# Designing a minibinder for a group 1 luciferase family oxidoreductase

Target sequence: MELSIVDLSPVPDGGTATEAYSNTATAAQQAERLGYSRFWVAEHHGMAHSLAGTTPEVLLGHLAAETDSIRLGSGAVLLNHYSPFKVAELFGTLDGLAPGRIDAGLGRANGSPAVDRALGTDRRVENPDKDHAEKITAVEGVIE

Starting binder: RFRIFSFDDPDDVADLLDENDIVLYRGAGGEFHILPPNGQVVKLNPDDDDDAALLAELSPEVRRRLREQRPLIREFLRRFR

A model of the two together, with the target as the first chain:
Amino acid sequence: MELSIVDLSPVPDGGTATEAYSNTATAAQQAERLGYSRFWVAEHHGMAHSLAGTTPEVLLGHLAAETDSIRLGSGAVLLNHYSPFKVAELFGTLDGLAPGRIDAGLGRANGSPAVDRALGTDRRVENPDKDHAEKITAVEGVIE
Amino acid sequence: RFRIFSFDDPDDVADLLDENDIVLYRGAGGEFHILPPNGQVVKLNPDDDDDAALLAELSPEVRRRLREQRPLIREFLRRFR
Repeated sequence: MELSIVDLSPVPDGGTATEAYSNTATAAQQAERLGYSRFWVAEHHGMAHSLAGTTPEVLLGHLAAETDSIRLGSGAVLLNHYSPFKVAELFGTLDGLAPGRIDAGLGRANGSPAVDRALGTDRRVENPDKDHAEKITAVEGVIE
Repeated sequence: RFRIFSFDDPDDVADLLDENDIVLYRGAGGEFHILPPNGQVVKLNPDDDDDAALLAELSPEVRRRLREQRPLIREFLRRFR
């Protein structure tokens, strides 16, 4: 039986993104102290007043330094905003920082049209399921 | 090496789990919720042992595991209230 956490890094009412990140790190350390199996962080965009968790690969690097043994991961990096090569590189870096502890959760999400335009990812995709599967395969191929 | 998990839908938490695992999820409201294998987010009240509506939506095995893990879940949540 395993207990796992997915933290979206919510901004406290009247608070700041700095507090949200600090709260996420505290939650990861508490989960580790209590013997939880996994601590994952999410990716959301365009919700800065509510969710500070826009960049799981950066936050995971911080969590790697703030914990010793708990598995850390993304739930999930949104492949529609990255090249598969870059995703393989960022998780390779995280694995170097926290050897044997990294889970690469890879997903996809529809953003609002305005958010997707701001991210440069508003391209039309003919077959979304096939596109997603191809990106997963591409990430795996770069890793070896 | 790092492990790869793929998700078809960002709200599809069944892909995160062995069907018997318990996932706590903290979203925009700042409270933790349970993500059961059926993907429906259920608010957890750590001070309430009698959450029959939540329990009715869970499989018998997940209900059993939740009861077993409730003290550990409560201890975790105590720091964030």

All structures and effects on binding described here are computed predictions, not measurements.

## Round 1: F2M+F7L+D8E+Q69S

Binder F2 rests on target F91, I102, A104 and I143, and F7 on a patch including W40 and A76. D8 hydrogen-bonds to target R108's backbone; Q69 touches target M1 and L3. How does this variant compare with the starting binder?

Prediction: It outperforms it and becomes the running best.

M2 adds target D95, L7 loses W40, E8 forms a salt bridge with R108, and S69 keeps Q69's partners. No single mutation can be credited.

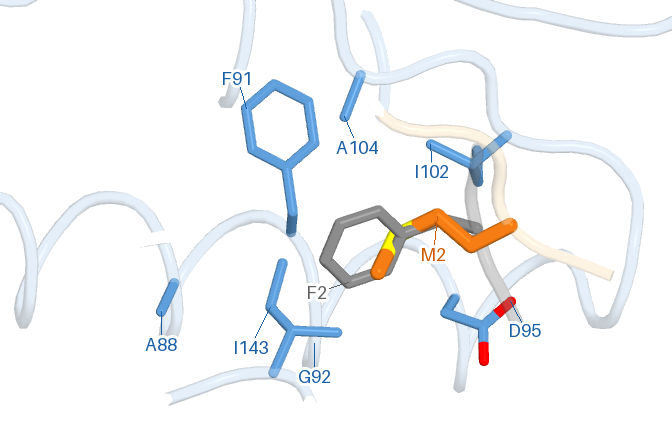
F2M near target F91, D95, I102 and I143, with the old side chain gray, the new one orange and target residues blue. Here and below, any dashes link polar atoms that lie close in one sampled model; the text follows the consensus of the predictions, so the two can differ.

## Round 2: D21M

Binder D21 touches target E2 and forms a salt bridge with R38. Would D21M bind less well than the running best?

Prediction: Yes, less well.

Methionine only grazes these residues. Losing the charge that complements target R38 probably explains the drop.

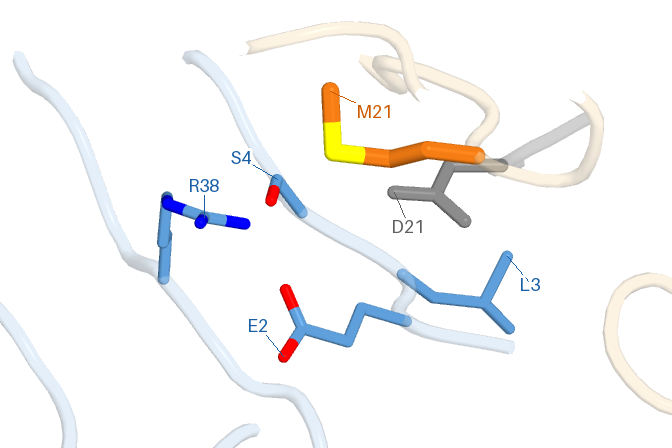
D21M near target E2, S4 and R38.

## Round 3: M2R+G30L

Binder M2 fills the largely hydrophobic patch around target F91 and I143, while G30 grazes target P10. Does this pair do anything to binding?

Prediction: Yes, it weakens it.

Binder R2 merely brushes target D103, and L30 makes no lasting contact. A charged side chain probably suits the patch poorly, though G30L may contribute.

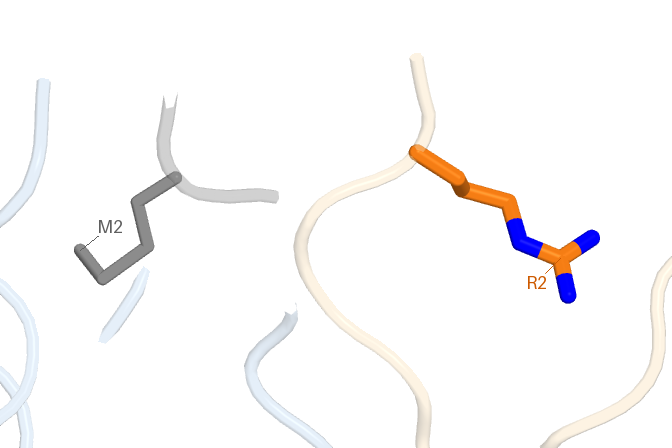
M2R, with the old binder overlaid on the new pose and no target residue close enough to draw.

## Round 4: A28P

Binder A28, in a loop, lightly touches target P10, S50 and L51. Is A28P a stronger binder?

Prediction: No, it binds about as well, and A28 stays.

Proline settles against target L51, apparently too small a gain to matter.

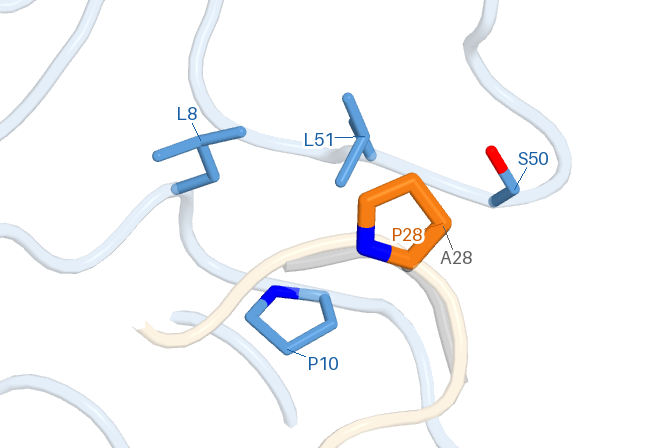
A28P near target P10, S50 and L51.

## Round 5: L72K

In the binder's third helix, L72 touches target L3 and makes a backbone hydrogen bond with Y36. How does L72K compare with the running best?

Prediction: It matches it closely and is not kept.

Both contacts survive, probably because lysine's hydrocarbon stem can stand in for leucine.

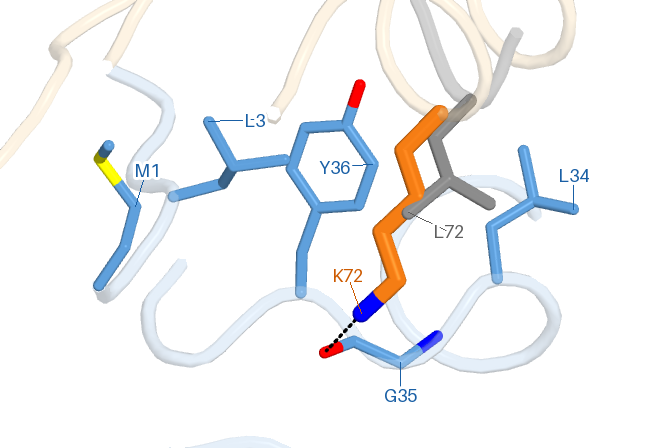
L72K near target L3, L34 and Y36.

## Round 6: E8R

Binder E8, just past the first strand, forms a salt bridge with target R108. Would E8R bind less well?

Prediction: No, about as well; E8 stays.

Arginine finds no steady partner, so this salt bridge appears dispensable.

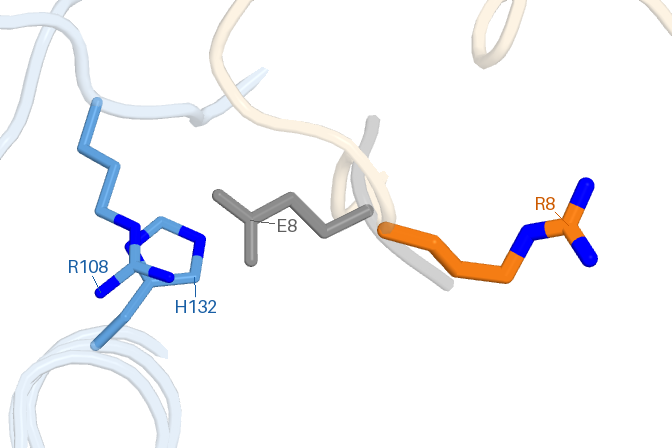
E8R near target R108 and H132.

## Round 7: R26M+R65D+L72F+E75L

In the binder's second strand, R26 pairs with the backbone of target V6 and L8, forms a salt bridge with D7 and hydrogen-bonds to N23's backbone. Binder R65 grazes target M1 and E2, L72 meets L3 and Y36, and E75 touches L34. Do these mutations affect binding?

Prediction: Yes, they weaken it severely.

No reliable bound arrangement emerges. Methionine cannot supply arginine's polar contacts, a plausible cause among several.

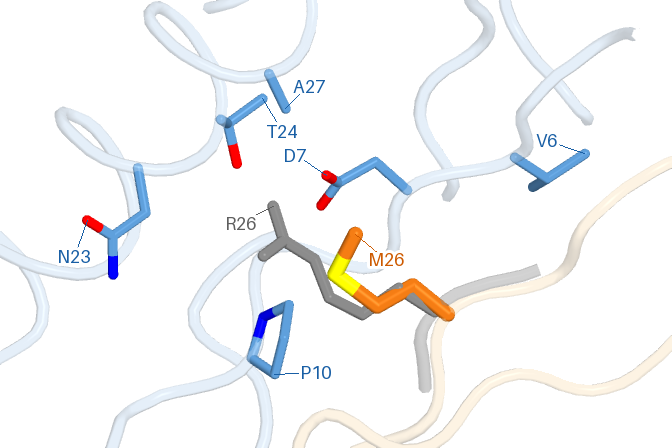
R26M near target D7, P10 and N23.

## Round 8: L16Q+R26E

In the binder's first helix, L16 rests on target W40 and makes a backbone hydrogen bond with R38. Binder R26 pairs with target D7. Is this variant stronger?

Prediction: No, it is far weaker.

Its placement is uncertain. Glutamate could repel target D7, and glutamine offers W40 a less hydrophobic partner.

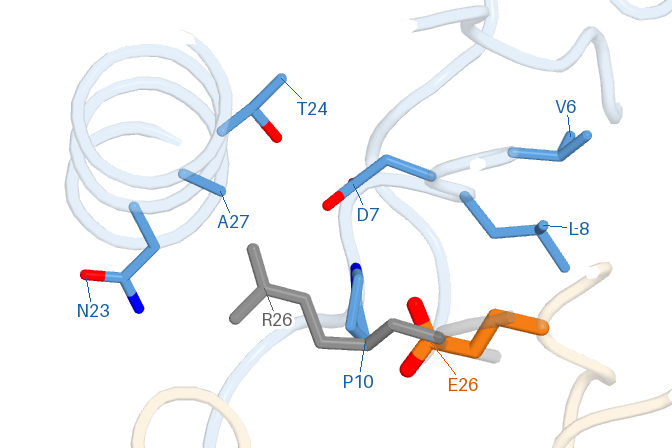
R26E near target D7, P10 and N23.

## Round 9: I4T+E8R+D21F+L24K

Binder I4 touches target L106, E140 and I143. E8 and D21 pair with target R108 and R38, and L24 with the backbone of target S4 and V6. How does this variant compare with the running best?

Prediction: It falls far short.

No dependable complex results. E8R was neutral alone, so suspicion falls on the others, which remove a salt bridge and make two hydrophobic strand positions polar.

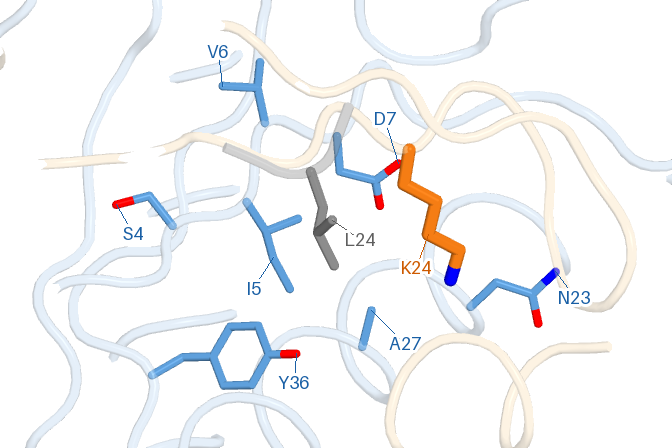
L24K, overlaid on the earlier design's pose, near target S4, I5, V6 and Y36.

## Round 10: F5K+I22L+I73M+F76W

Binder F5 covers target W40 and D103 through G105, I22 touches target L3, and I73 grazes target Y36. F76 nestles among target I5, A27, Q30, A31, L34 and Y36. Would this variant bind less well?

Prediction: Yes, less well.

L22 preserves its contacts, but K5 keeps only backbone bonds and M73 has no steady partner. W76 retains just target A27 and a hydrogen bond to Q30. Lost packing at both phenylalanine positions is the likely cost.

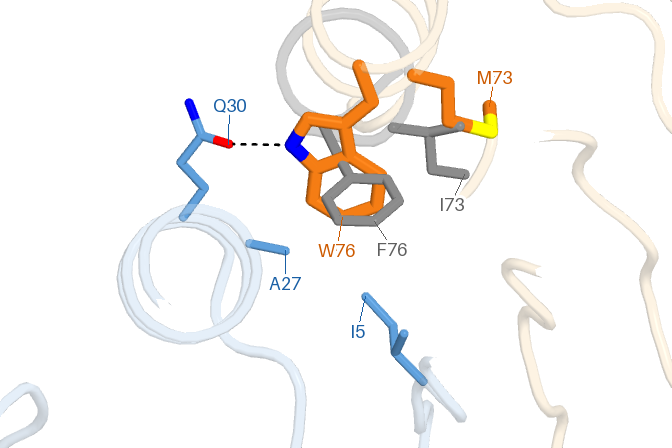
F76W and I73M near target I5, A27 and Q30, with the old binder overlaid on the new pose.

## Round 11: L24E+E68N+F80L

Binder L24 pairs with target S4 and V6, E68 grazes target M1, and F80 rests on target A27. Does this combination change binding?

Prediction: Yes, it weakens it greatly.

The binder cannot be placed reliably. As in round 9, a charge at position 24 may disturb the paired strands, though neither round isolates it.

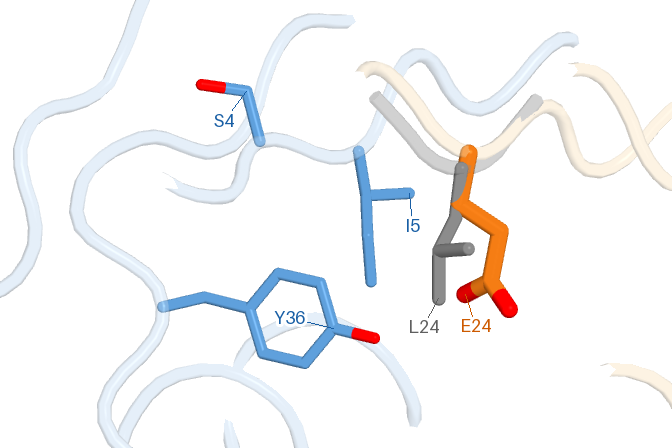
L24E near target S4, I5 and Y36.

## Round 12: L17R+I22K+E68Q+F76Y

Binder L17 touches target R38, I22 touches L3, and E68 brushes M1. Binder F76 occupies the pocket around target I5 and A31. Is this variant stronger?

Prediction: No, it is much weaker.

No trustworthy arrangement appears. Arginine could repel target R38, while lysine and tyrosine bring polar groups to hydrophobic sites.

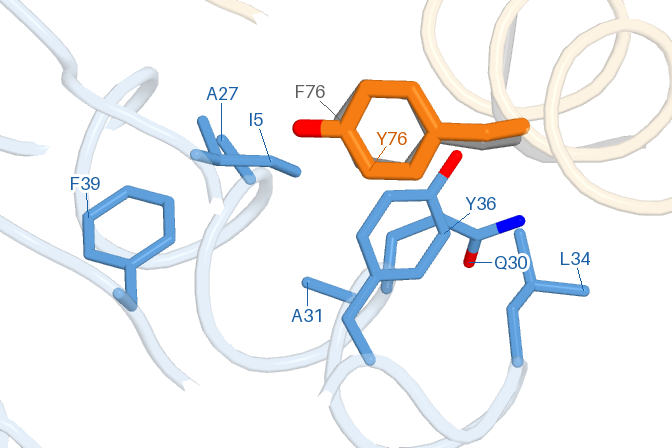
F76Y near target I5, A31, L34 and Y36.

## Round 13: S6D+D21N+R26E+A28L

Binder S6 grazes target L106, H132 and I136, and A28 brushes the L51 loop. Binder D21 and R26 form salt bridges with target R38 and D7. How does this variant compare with the running best?

Prediction: It falls well short, by a large margin.

Its position is unresolved. Both salt bridges lose their required charge. Every replacement of R26 has accompanied a steep predicted loss, though always alongside other mutations.

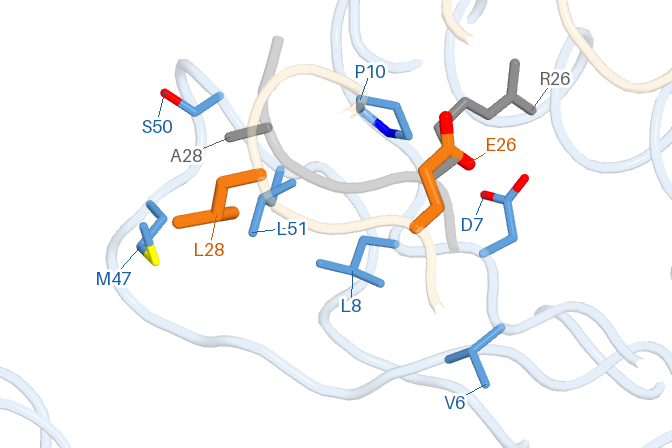
R26E and A28L near target D7, P10 and L51.

## Round 14: F5Y+L24F+E75R

Binder F5 lies against target W40 and D103 through G105, L24 pairs with target S4 and V6, and E75 touches target L34. Would this variant bind less well?

Prediction: Yes, less well.

Y5 stops packing against target A104 and G105, F24 gains Y36, and R75 loses L34. Binder F76 also loses target I5, perhaps displaced by F24. The cause remains unclear.

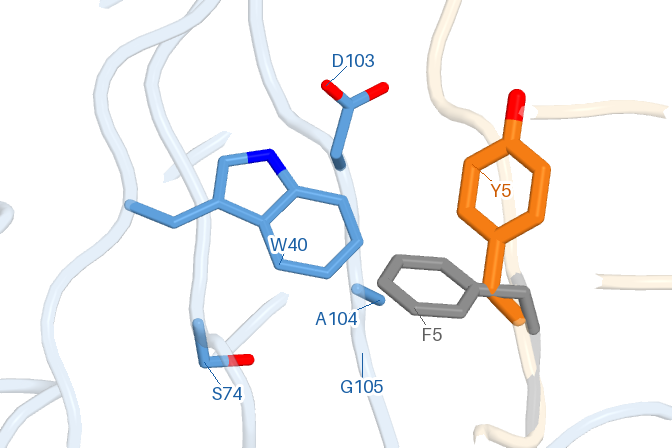
F5Y near target W40, D103, A104 and G105.

## Round 15: L7W

Binder L7 touches target G75 and A76 and pairs with L106's backbone. Does L7W do anything to binding?

Prediction: Yes, it strengthens it, giving a new running best.

Tryptophan keeps the same partners, so its contacts do not explain the gain. A broad ring may cover these small residues better.

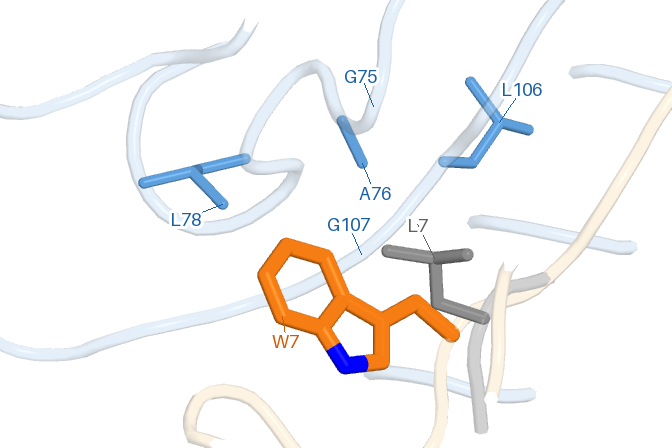
L7W near target G75, A76 and L106.

## Round 16: W7F+F80V

Binder W7 lies on target G75 and A76. F80, near the binder's end, touches target N23, T26 and A27. Is this variant stronger?

Prediction: Yes, stronger, and both mutations are kept.

F7 reaches target W40, A76 and G105 and regains a backbone hydrogen bond with H132. V80 sits on target A27 and Q30, and binder R79 now hydrogen-bonds to Q30. Either mutation could drive the gain.

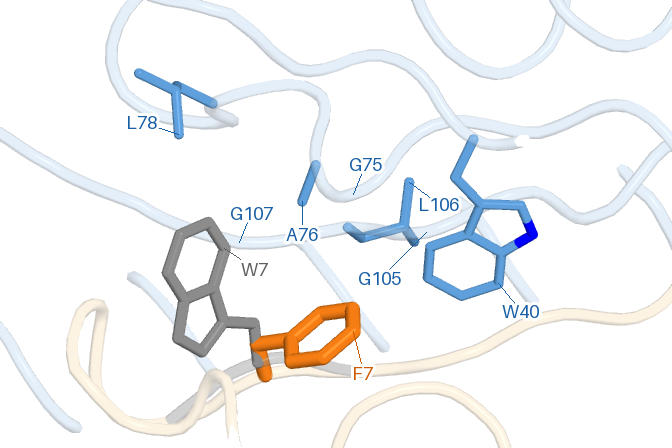
W7F near target W40, A76, G105 and L106.

## Round 17: D18E+D21E+Y25E

Binder D18 has no steady partner. D21 bonds with target S4 and R38, close to the like-charged E2, and Y25 touches target V6 and L8. How does this variant compare with the running best?

Prediction: It outperforms it and takes its place.

E21 keeps both bonds and adds packing on target E2 and S4. E18 still lacks a partner, and E25 retains only target L8. The longer acid at 21 may help, but it is not tested alone.

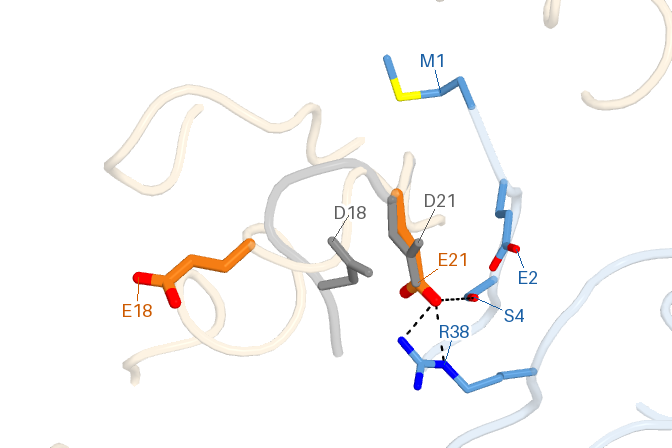
D21E and D18E, with target M1, E2, S4 and R38.

## Round 18: I4V+G27M

Binder I4 touches target L106, E140 and I143, while G27 grazes target L8, P10 and L51. Would this variant bind less well?

Prediction: Yes, less well, so it is dropped.

The shorter V4 loses target I143, and M27 barely reaches the target. Reduced packing is a likely cause, although G27M may share responsibility.

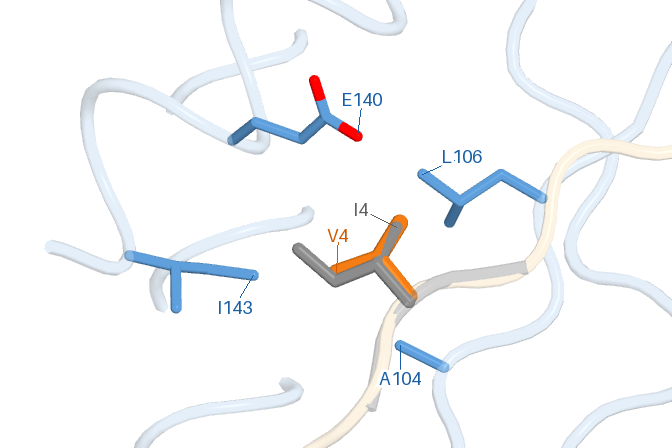
I4V near target L106, E140 and I143.

## The final design

The round 17 design is the overall best, predicted to bind far better than the start, with a confidently modelled interface. It carries F2M+D8E+D18E+D21E+Y25E+Q69S+F80V, and position 7 has returned to phenylalanine.

Final binder: RMRIFSFEDPDDVADLLEENEIVLERGAGGEFHILPPNGQVVKLNPDDDDDAALLAELSPEVRRRLRESRPLIREFLRRVR

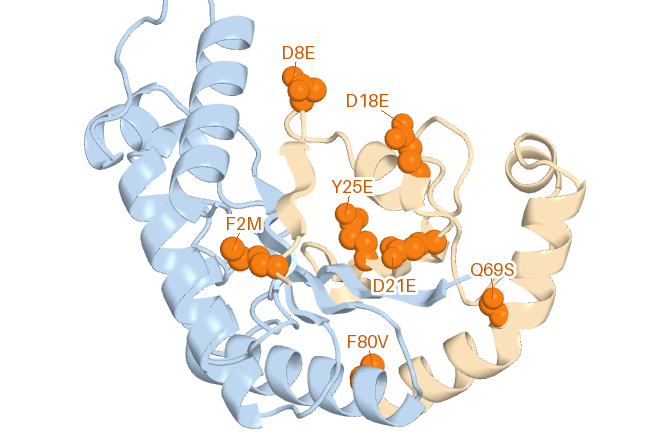
The final complex, with the target pale blue, the binder pale orange and side chains that differ from the start as orange spheres.

## What this target wants

The predictions favor two binder strands paired with the target's backbone: positions 3 to 7 along target I102 to L106, and positions 20 to 26 along target E2 to L8. The third helix adds packing against target L3 and A27 to Y36.

Hydrophobic side chains are favored at binder positions 2, 4, 22 and 24, with methionine, isoleucine, isoleucine and leucine in the best design. Phenylalanine suits 5 and 76, and an aromatic ring appears to suit 7. Two charges look valuable: an acid at 21 facing target R38, and arginine at 26 facing target D7. Positions 8, 28 and 72 tolerate the substitutions tested singly.

The predictions argue against removing either of those charges, placing charges at 2, 5, 22 or 24, shortening I4, or replacing F5 or F76 with other aromatics. Apart from the loss of the acid at 21, these warnings come from combined mutations and remain inferences.